# Substitutions in a minibinder against a Rho-binding antiterminator

The target was a Rho-binding antiterminator from Cytophagales.

Target sequence: MSTDYTPIDCHFYDLLEAAATLRRRVDLQYFNDLRQLCLASGVIDTLLVRDKVEYMRLKSGEEIRLDHIIRLDDTPAPAYADFPDFSLGC

Starting binder: HLKARLRAISELLQNDPSFRDFSAKLLLGYTEEELTKEDKEIKRKYDIIRKTIKEAIKEVEKKGDKALAKKLRKMLKRAGYSPFKLQRIIMYLQ

The predicted pose of the binder on its target:
Amino acid sequence: MSTDYTPIDCHFYDLLEAAATLRRRVDLQYFNDLRQLCLASGVIDTLLVRDKVEYMRLKSGEEIRLDHIIRLDDTPAPAYADFPDFSLGC
Amino acid sequence: HLKARLRAISELLQNDPSFRDFSAKLLLGYTEEELTKEDKEIKRKYDIIRKTIKEAIKEVEKKGDKALAKKLRKMLKRAGYSPFKLQRIIMYLQ
Repeated sequence: MSTDYTPIDCHFYDLLEAAATLRRRVDLQYFNDLRQLCLASGVIDTLLVRDKVEYMRLKSGEEIRLDHIIRLDDTPAPAYADFPDFSLGC
Repeated sequence: HLKARLRAISELLQNDPSFRDFSAKLLLGYTEEELTKEDKEIKRKYDIIRKTIKEAIKEVEKKGDKALAKKLRKMLKRAGYSPFKLQRIIMYLQ
């Protein structure tokens, strides 16, 4: 089930949660707060909620809104299924 | 009292890695025989946390929001021993 605040697909959330729980290294494509397309690799430090918005925090300290995540590893977020996969990051 | 307890629980789930570590063992298929004494203590803490959330959901129902209470019960059942999913439920109860 998606949250009422930043509802992402429940299956996609479960993938993020499992990666965070197992502390697995992930590759991410996402939009940052400046609407720039970014690529990052790292371990998820935690998932958190702030003012009913859900975030992922990477070990680097970067916090990413879950609804701004385009792809986790080889799995596109369903909301971004048609989004091009750019290898170049921010 | 109950909102303050839930806030403290949310911070505990966020900051104590033992809850996530236990959740990881379950994801990896650990059996009851493979759980240590320390793991069983964390499981007991989860059970207390889940009971506190059930109490809070009951208060939502008593105040008349039966639709939210039903949604939260379903969410609690699905959450199992996941610190992230339990924190999501607590957010609705704040």

All structures and outcomes here came from computer predictions, and none was measured.

## Step 1: R20→Q

The binder's R20, in helix 2, packed against the target's T21 and hydrogen-bonded to its D45 backbone, but lay near its positively charged R23.

With glutamine, the modelled interaction got stronger, giving a new running best. Q20 hydrogen-bonded to the target's A20 backbone and rested on T21 and R23. Relief of charge repulsion probably outweighed losing the bond to D45 and another between binder Q14 and target T46.

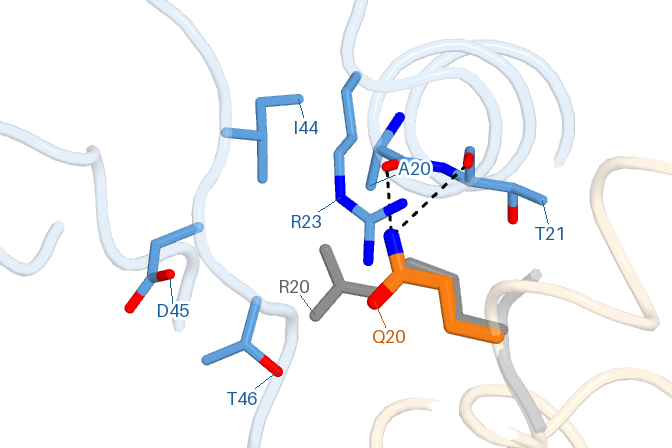
R20→Q near target A20, T21, R23 and D45, with the old side chain gray, the new one orange and target residues blue. Each close-up shows one of several predicted models, with close polar atoms joined by dashes; the description keeps to bonds found in a majority of the models.

## Step 2: L27→M, L28→V, K85→E

In helix 2, L27 lay against the target's A18, T21 and L22, and L28 against L22. K85, in helix 5, touched target Y13 and formed a salt bridge with D14.

The trio ranked worse and was dropped. M27 kept the leucine's partners, the shorter V28 only grazed L22, and E85 put negative charge beside the target's D14 and E17. Repulsion and thinner packing were both plausible causes, but could not be separated.

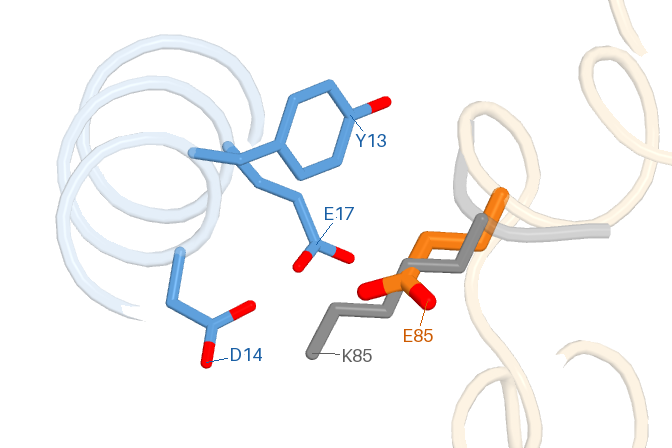
K85→E beside target Y13, D14 and E17.

## Step 3: F84→L

F84, in helix 5, sat against the target's E17, A20, T46 and L47.

Leucine ranked better and joined Q20 in the running best. It kept these partners except A20, while binder R78 gained packing on target C10 and a salt bridge with D14. The benefit may have come from that adjustment, since the leucine's own contacts did not explain it.

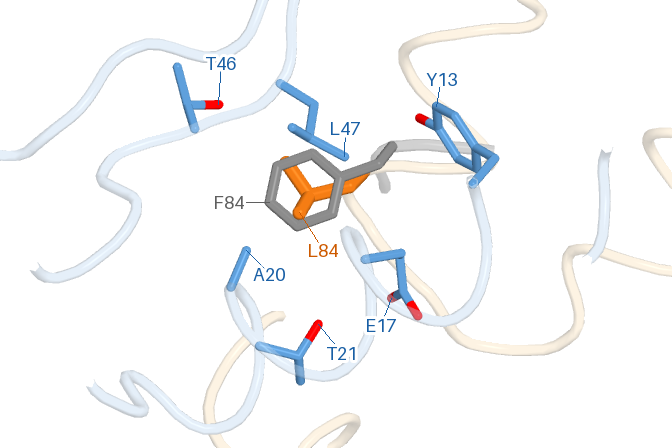
F84→L among target E17, A20, T46 and L47.

## Step 4: S23→T

The binder's S23, in helix 2, only brushed the target's E17 and T21.

Threonine made the modelled interaction far weaker and was not kept. It packed on T21, and binder K85 gained a salt bridge with E17, but binder Q20 lost its bonds to the target's A20 and T21 backbone and its packing on R23. The extra methyl group may have disturbed how helix 2 sat.

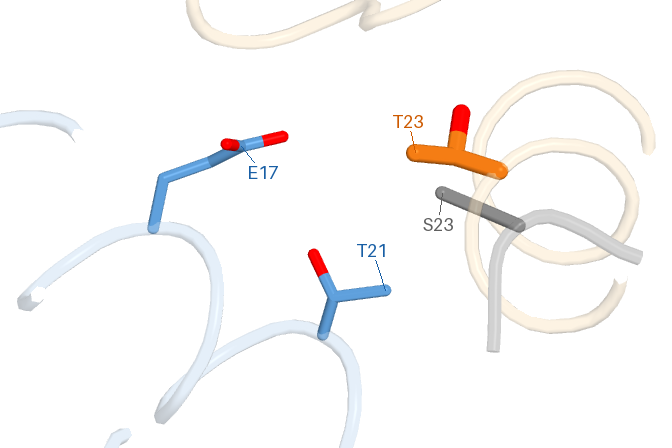
S23→T next to target E17 and T21.

## Step 5: R88→I

R88, in helix 5, lay against the target's Y13 and formed a salt bridge with E54.

This variant ranked far worse and was discarded. The prediction could no longer place the binder reliably, so new contacts could not be read. Isoleucine has neither arginine's reach nor its charge, which suggested that the link to E54 helped anchor the complex.

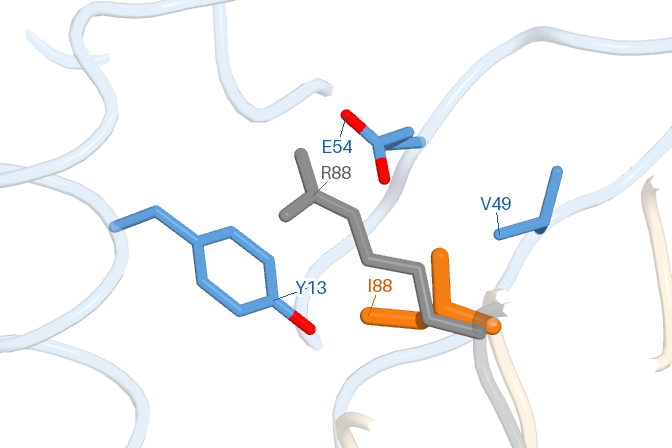
R88→I, laid onto the earlier design's pose, with target Y13, V49 and E54.

## Step 6: S23→Y

Here tyrosine replaced the binder serine that skimmed the target's E17 and T21.

It ranked worse, so serine stayed. Y23 packed on both residues and hydrogen-bonded to E17, yet binder Q20 again lost its packing on target R23. Added bulk seemed to come at a neighbour's expense, although size alone could not explain why threonine cost more.

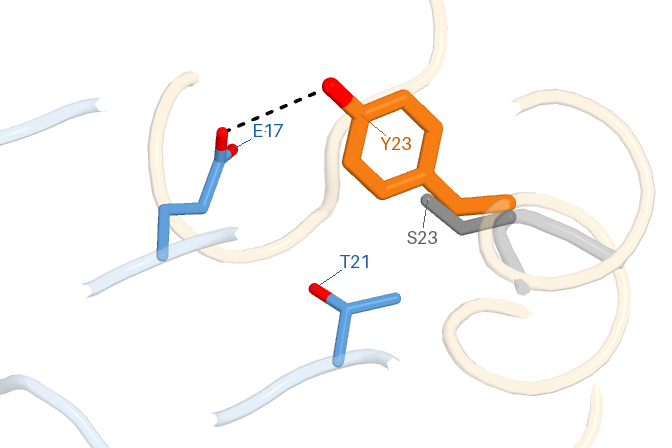
S23→Y with target E17 and T21.

## Step 7: K85→T, R88→L, M91→F

All three positions lay in helix 5. K85 paired with the target's D14 and touched E17, R88 paired with E54 and touched Y13, and M91 rested on V49.

The modelled interaction became far weaker, with no dependable binding position, and the set was rejected. Removing two positive charges facing acidic residues was a likely cause, consistent with step 5, but no substitution could be singled out.

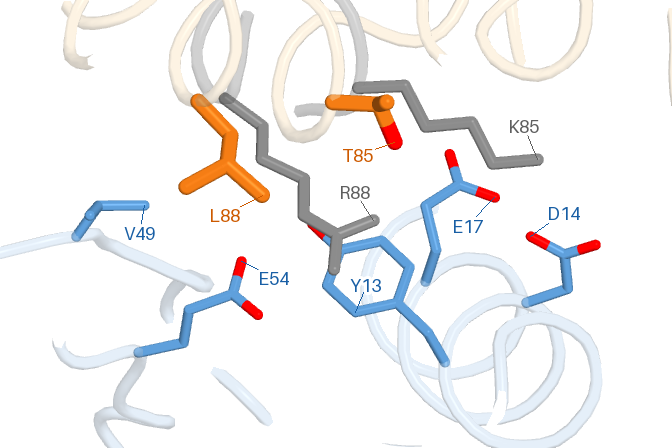
R88→L and K85→T, laid onto the earlier design's pose, with target Y13, D14, E17 and E54.

## Step 8: S82→T

S82, in the binder loop before helix 5, hydrogen-bonded to the target's E17.

Threonine ranked worse and was left behind. Despite its hydroxyl group, it packed on E17 without making the bond. Its methyl group may have prevented the orientation that serine adopted.

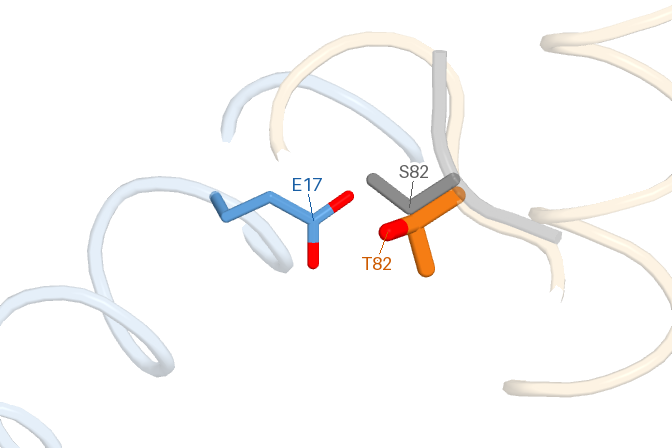
S82→T beside target E17.

## Step 9: R78→Q

In the running best, R78 of helix 4 packed on the target's C10 and formed a salt bridge with D14.

Glutamine left the modelled interaction far weaker, and arginine was retained. Q78 made no consistent contact with the target, and the binder shifted. Binder L84 and Q87 found hydrogen bonds to target Y13 and L47, respectively, but Q20 lost its backbone bonds and its packing on R23. The long, charged arginine had apparently helped hold the whole binder in position.

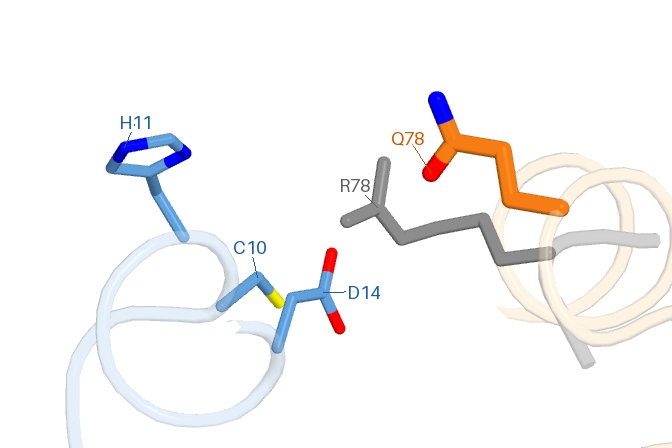
R78→Q near target C10, H11 and D14.

## Step 10: S82→L

Leucine took the place of the loop serine that bonded to the target's E17.

The design ranked far worse and was set aside, its placement on the target now uncertain. A bulky side chain unable to hydrogen-bond was probably a poor neighbour for the glutamate's carboxylate.

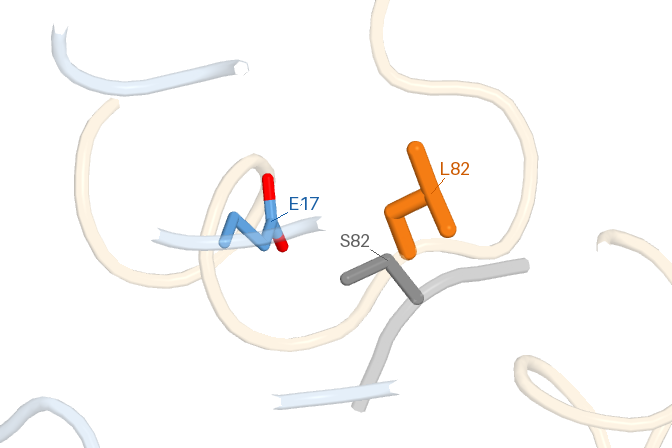
S82→L next to target E17.

## Step 11: Q20→R, L27→K, L84→F

Q20 hydrogen-bonded to the target's R23 and to the backbone of A20 and T21. L27 packed on target A18, T21 and L22, and L84 on E17, T46 and L47.

Together these substitutions strengthened the modelled interaction, and the variant became the running best. R20 and F84, both original residues, regained their earlier contacts, and the F84 backbone bonded to target Y13. Binder Q14 recovered its bond to target T46, and R88 added one to the I8 backbone.

K27 kept the leucine's packing and added a salt bridge with E17. Lysine likely suited this spot because its hydrocarbon stem could cover the target helix while its charged tip reached the glutamate.

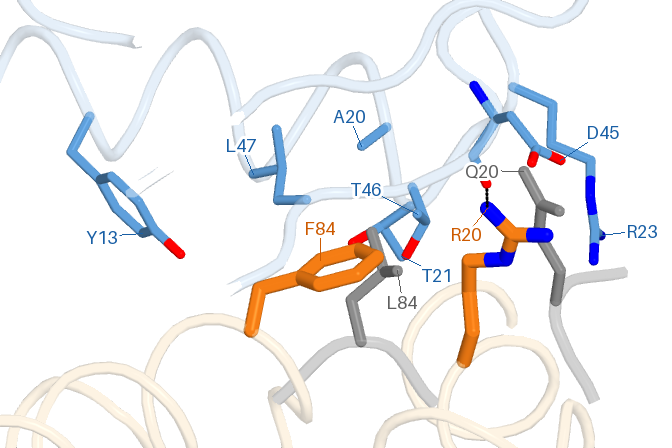
L84→F and Q20→R with target Y13, A20, T21, R23, D45, T46 and L47.

## Step 12: M75→L, S82→T, F84→W

M75, in helix 4, had no regular partner on the target. S82 bonded to target E17, while F84 packed on E17, A20, T46 and L47, its backbone bonded to Y13.

This combination ranked far worse and was not carried forward. L75 scarcely reached target C10, and T82 again lacked the bond to E17. W84 traded packing on E17 for T21 and bonded to the L47 backbone. T82 had been unfavourable alone, so the larger ring could not be assigned the loss.

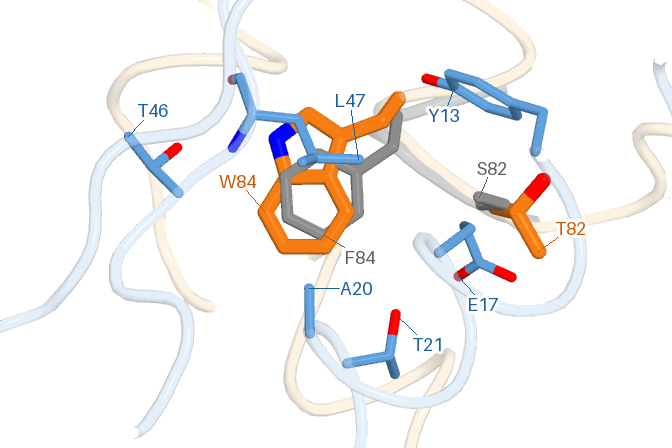
F84→W and S82→T with target Y13, E17, A20, T21, T46 and L47.

## Step 13: K74→I, F84→M, R88→M

K74, in helix 4, made no lasting target contact. F84 occupied the patch between the target's E17 and L47, and R88 engaged its I8, Y13 and E54.

A far weaker modelled interaction resulted, with no trustworthy arrangement of the chains, and the running best stood. Losing R88 again was the obvious suspect, though the other substitutions may have contributed.

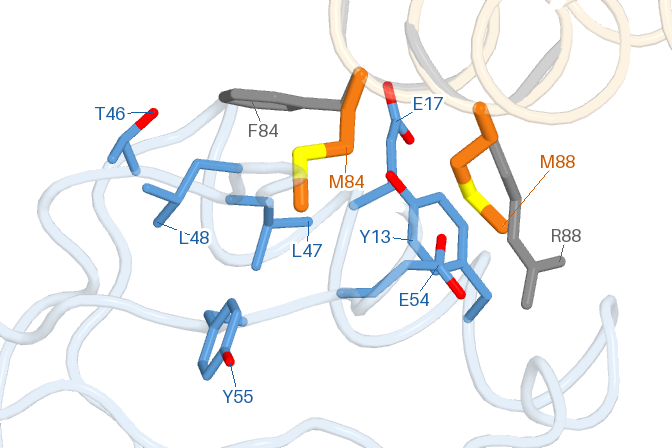
F84→M and R88→M, laid onto the earlier design's pose, with target Y13, E17, T46, L47 and E54.

## Step 14: S82→N

Asparagine replaced the binder serine that hydrogen-bonded to the target's E17.

It ranked worse, and serine remained. N82 bonded to both E17 and T21, while binder Q14 lost its bond to target T46. Hydrogen bonding alone was therefore not enough. With threonine and leucine also unfavourable, the position seemed to need a side chain that was small as well as polar.

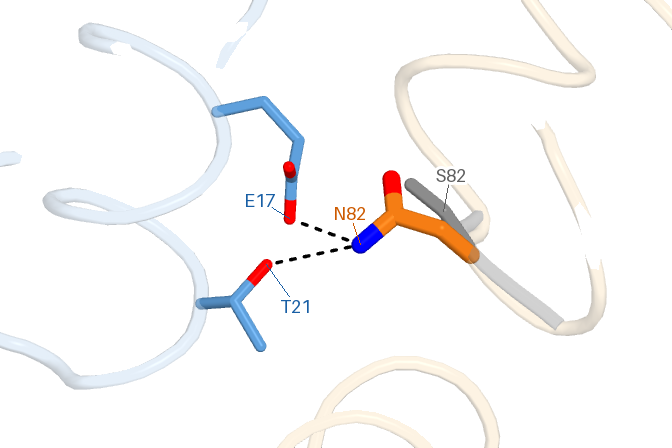
S82→N beside target E17 and T21.

## Step 15: Q94→W

Q94, the binder's last residue, made only glancing contact with the target's K52.

The modelled interaction weakened with tryptophan, which was not adopted. The ring packed on K52, but binder Q14 lost its bond to target T46 and K27 lost its packing on A18. A gain at the edge may have slightly unseated the rest of the interface.

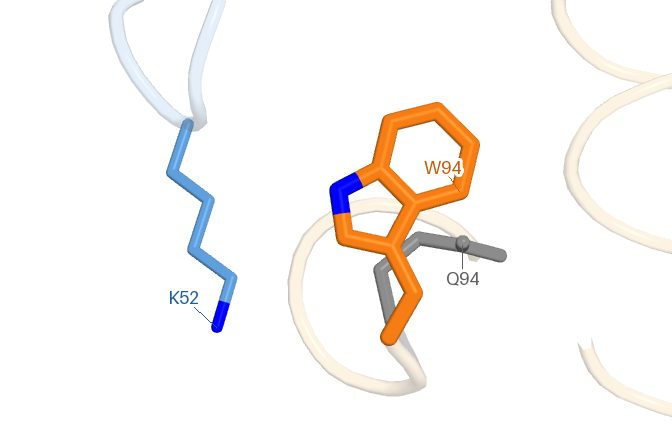
Q94→W next to target K52.

## Step 16: F84→Y

F84 packed on the target's E17, A20, T46 and L47 and made a backbone bond to Y13.

Tyrosine ranked about the same, so phenylalanine stayed. Y84 kept the backbone bond and exchanged packing on T46 for Y13. Binder R20 switched its backbone partner from target D45 to T21, and Q14 let go of T46. The gains and losses appeared to balance.

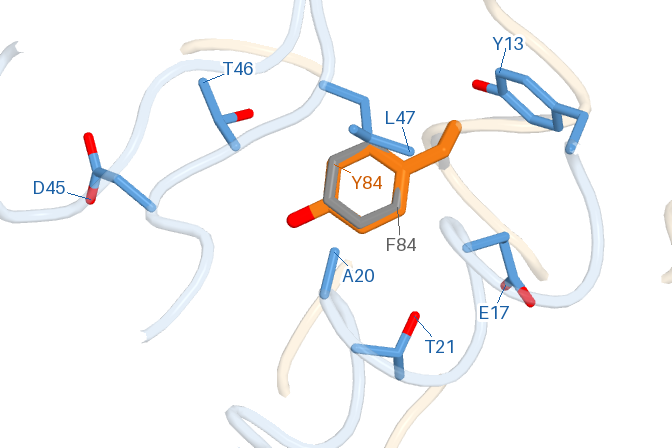
F84→Y among target Y13, E17, A20, T21, T46 and L47.

## The final design

The best design overall came from step 11: HLKARLRAISELLQNDPSFRDFSAKLKLGYTEEELTKEDKEIKRKYDIIRKTIKEAIKEVEKKGDKALAKKLRKMLKRAGYSPFKLQRIIMYLQ

It ranked far better than the start and had a confidently predicted interface. Because positions 20 and 84 had reverted, L27→K was the only remaining difference, so that substitution accounted for the net predicted gain.

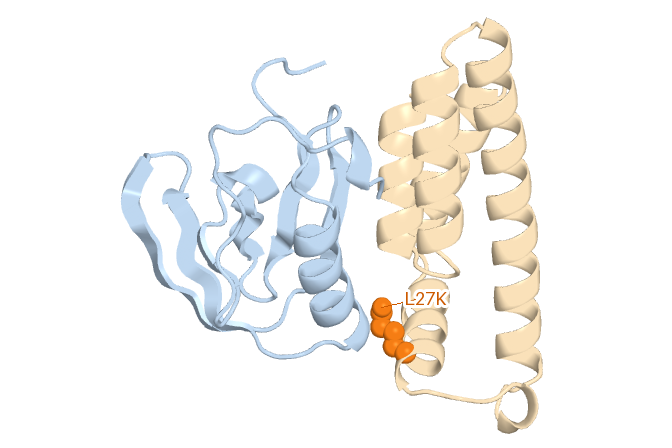
The final complex, with the target pale blue, the binder pale orange and the side chain that differs from the start as orange spheres.

## What this target wants from a binder

The predictions favored long, positively charged side chains facing the target's acidic residues: binder K27 at E17, R78 and K85 at D14, and R88 at E54. Single substitutions supported K27, R78 and R88, whereas K85 was only changed in combination.

They also favored nonpolar packing around those charges. Binder A24, L28 and the stem of K27 covered the target helix at A18, T21 and L22, while M91 and Y92 met target P7. Binder position 84, facing target E17, A20 and L47, accepted phenylalanine, tyrosine or leucine. Beside target R23, binder D21 supplied a salt bridge, and position 20 could hold glutamine or arginine.

Serine was preferred at binder positions 23 and 82, close to target E17, with S82 supplying a hydrogen bond. The predictions argued against enlarging either serine, neutralizing R78 or R88, or ending the binder with tryptophan, even where a bigger side chain added contacts of its own.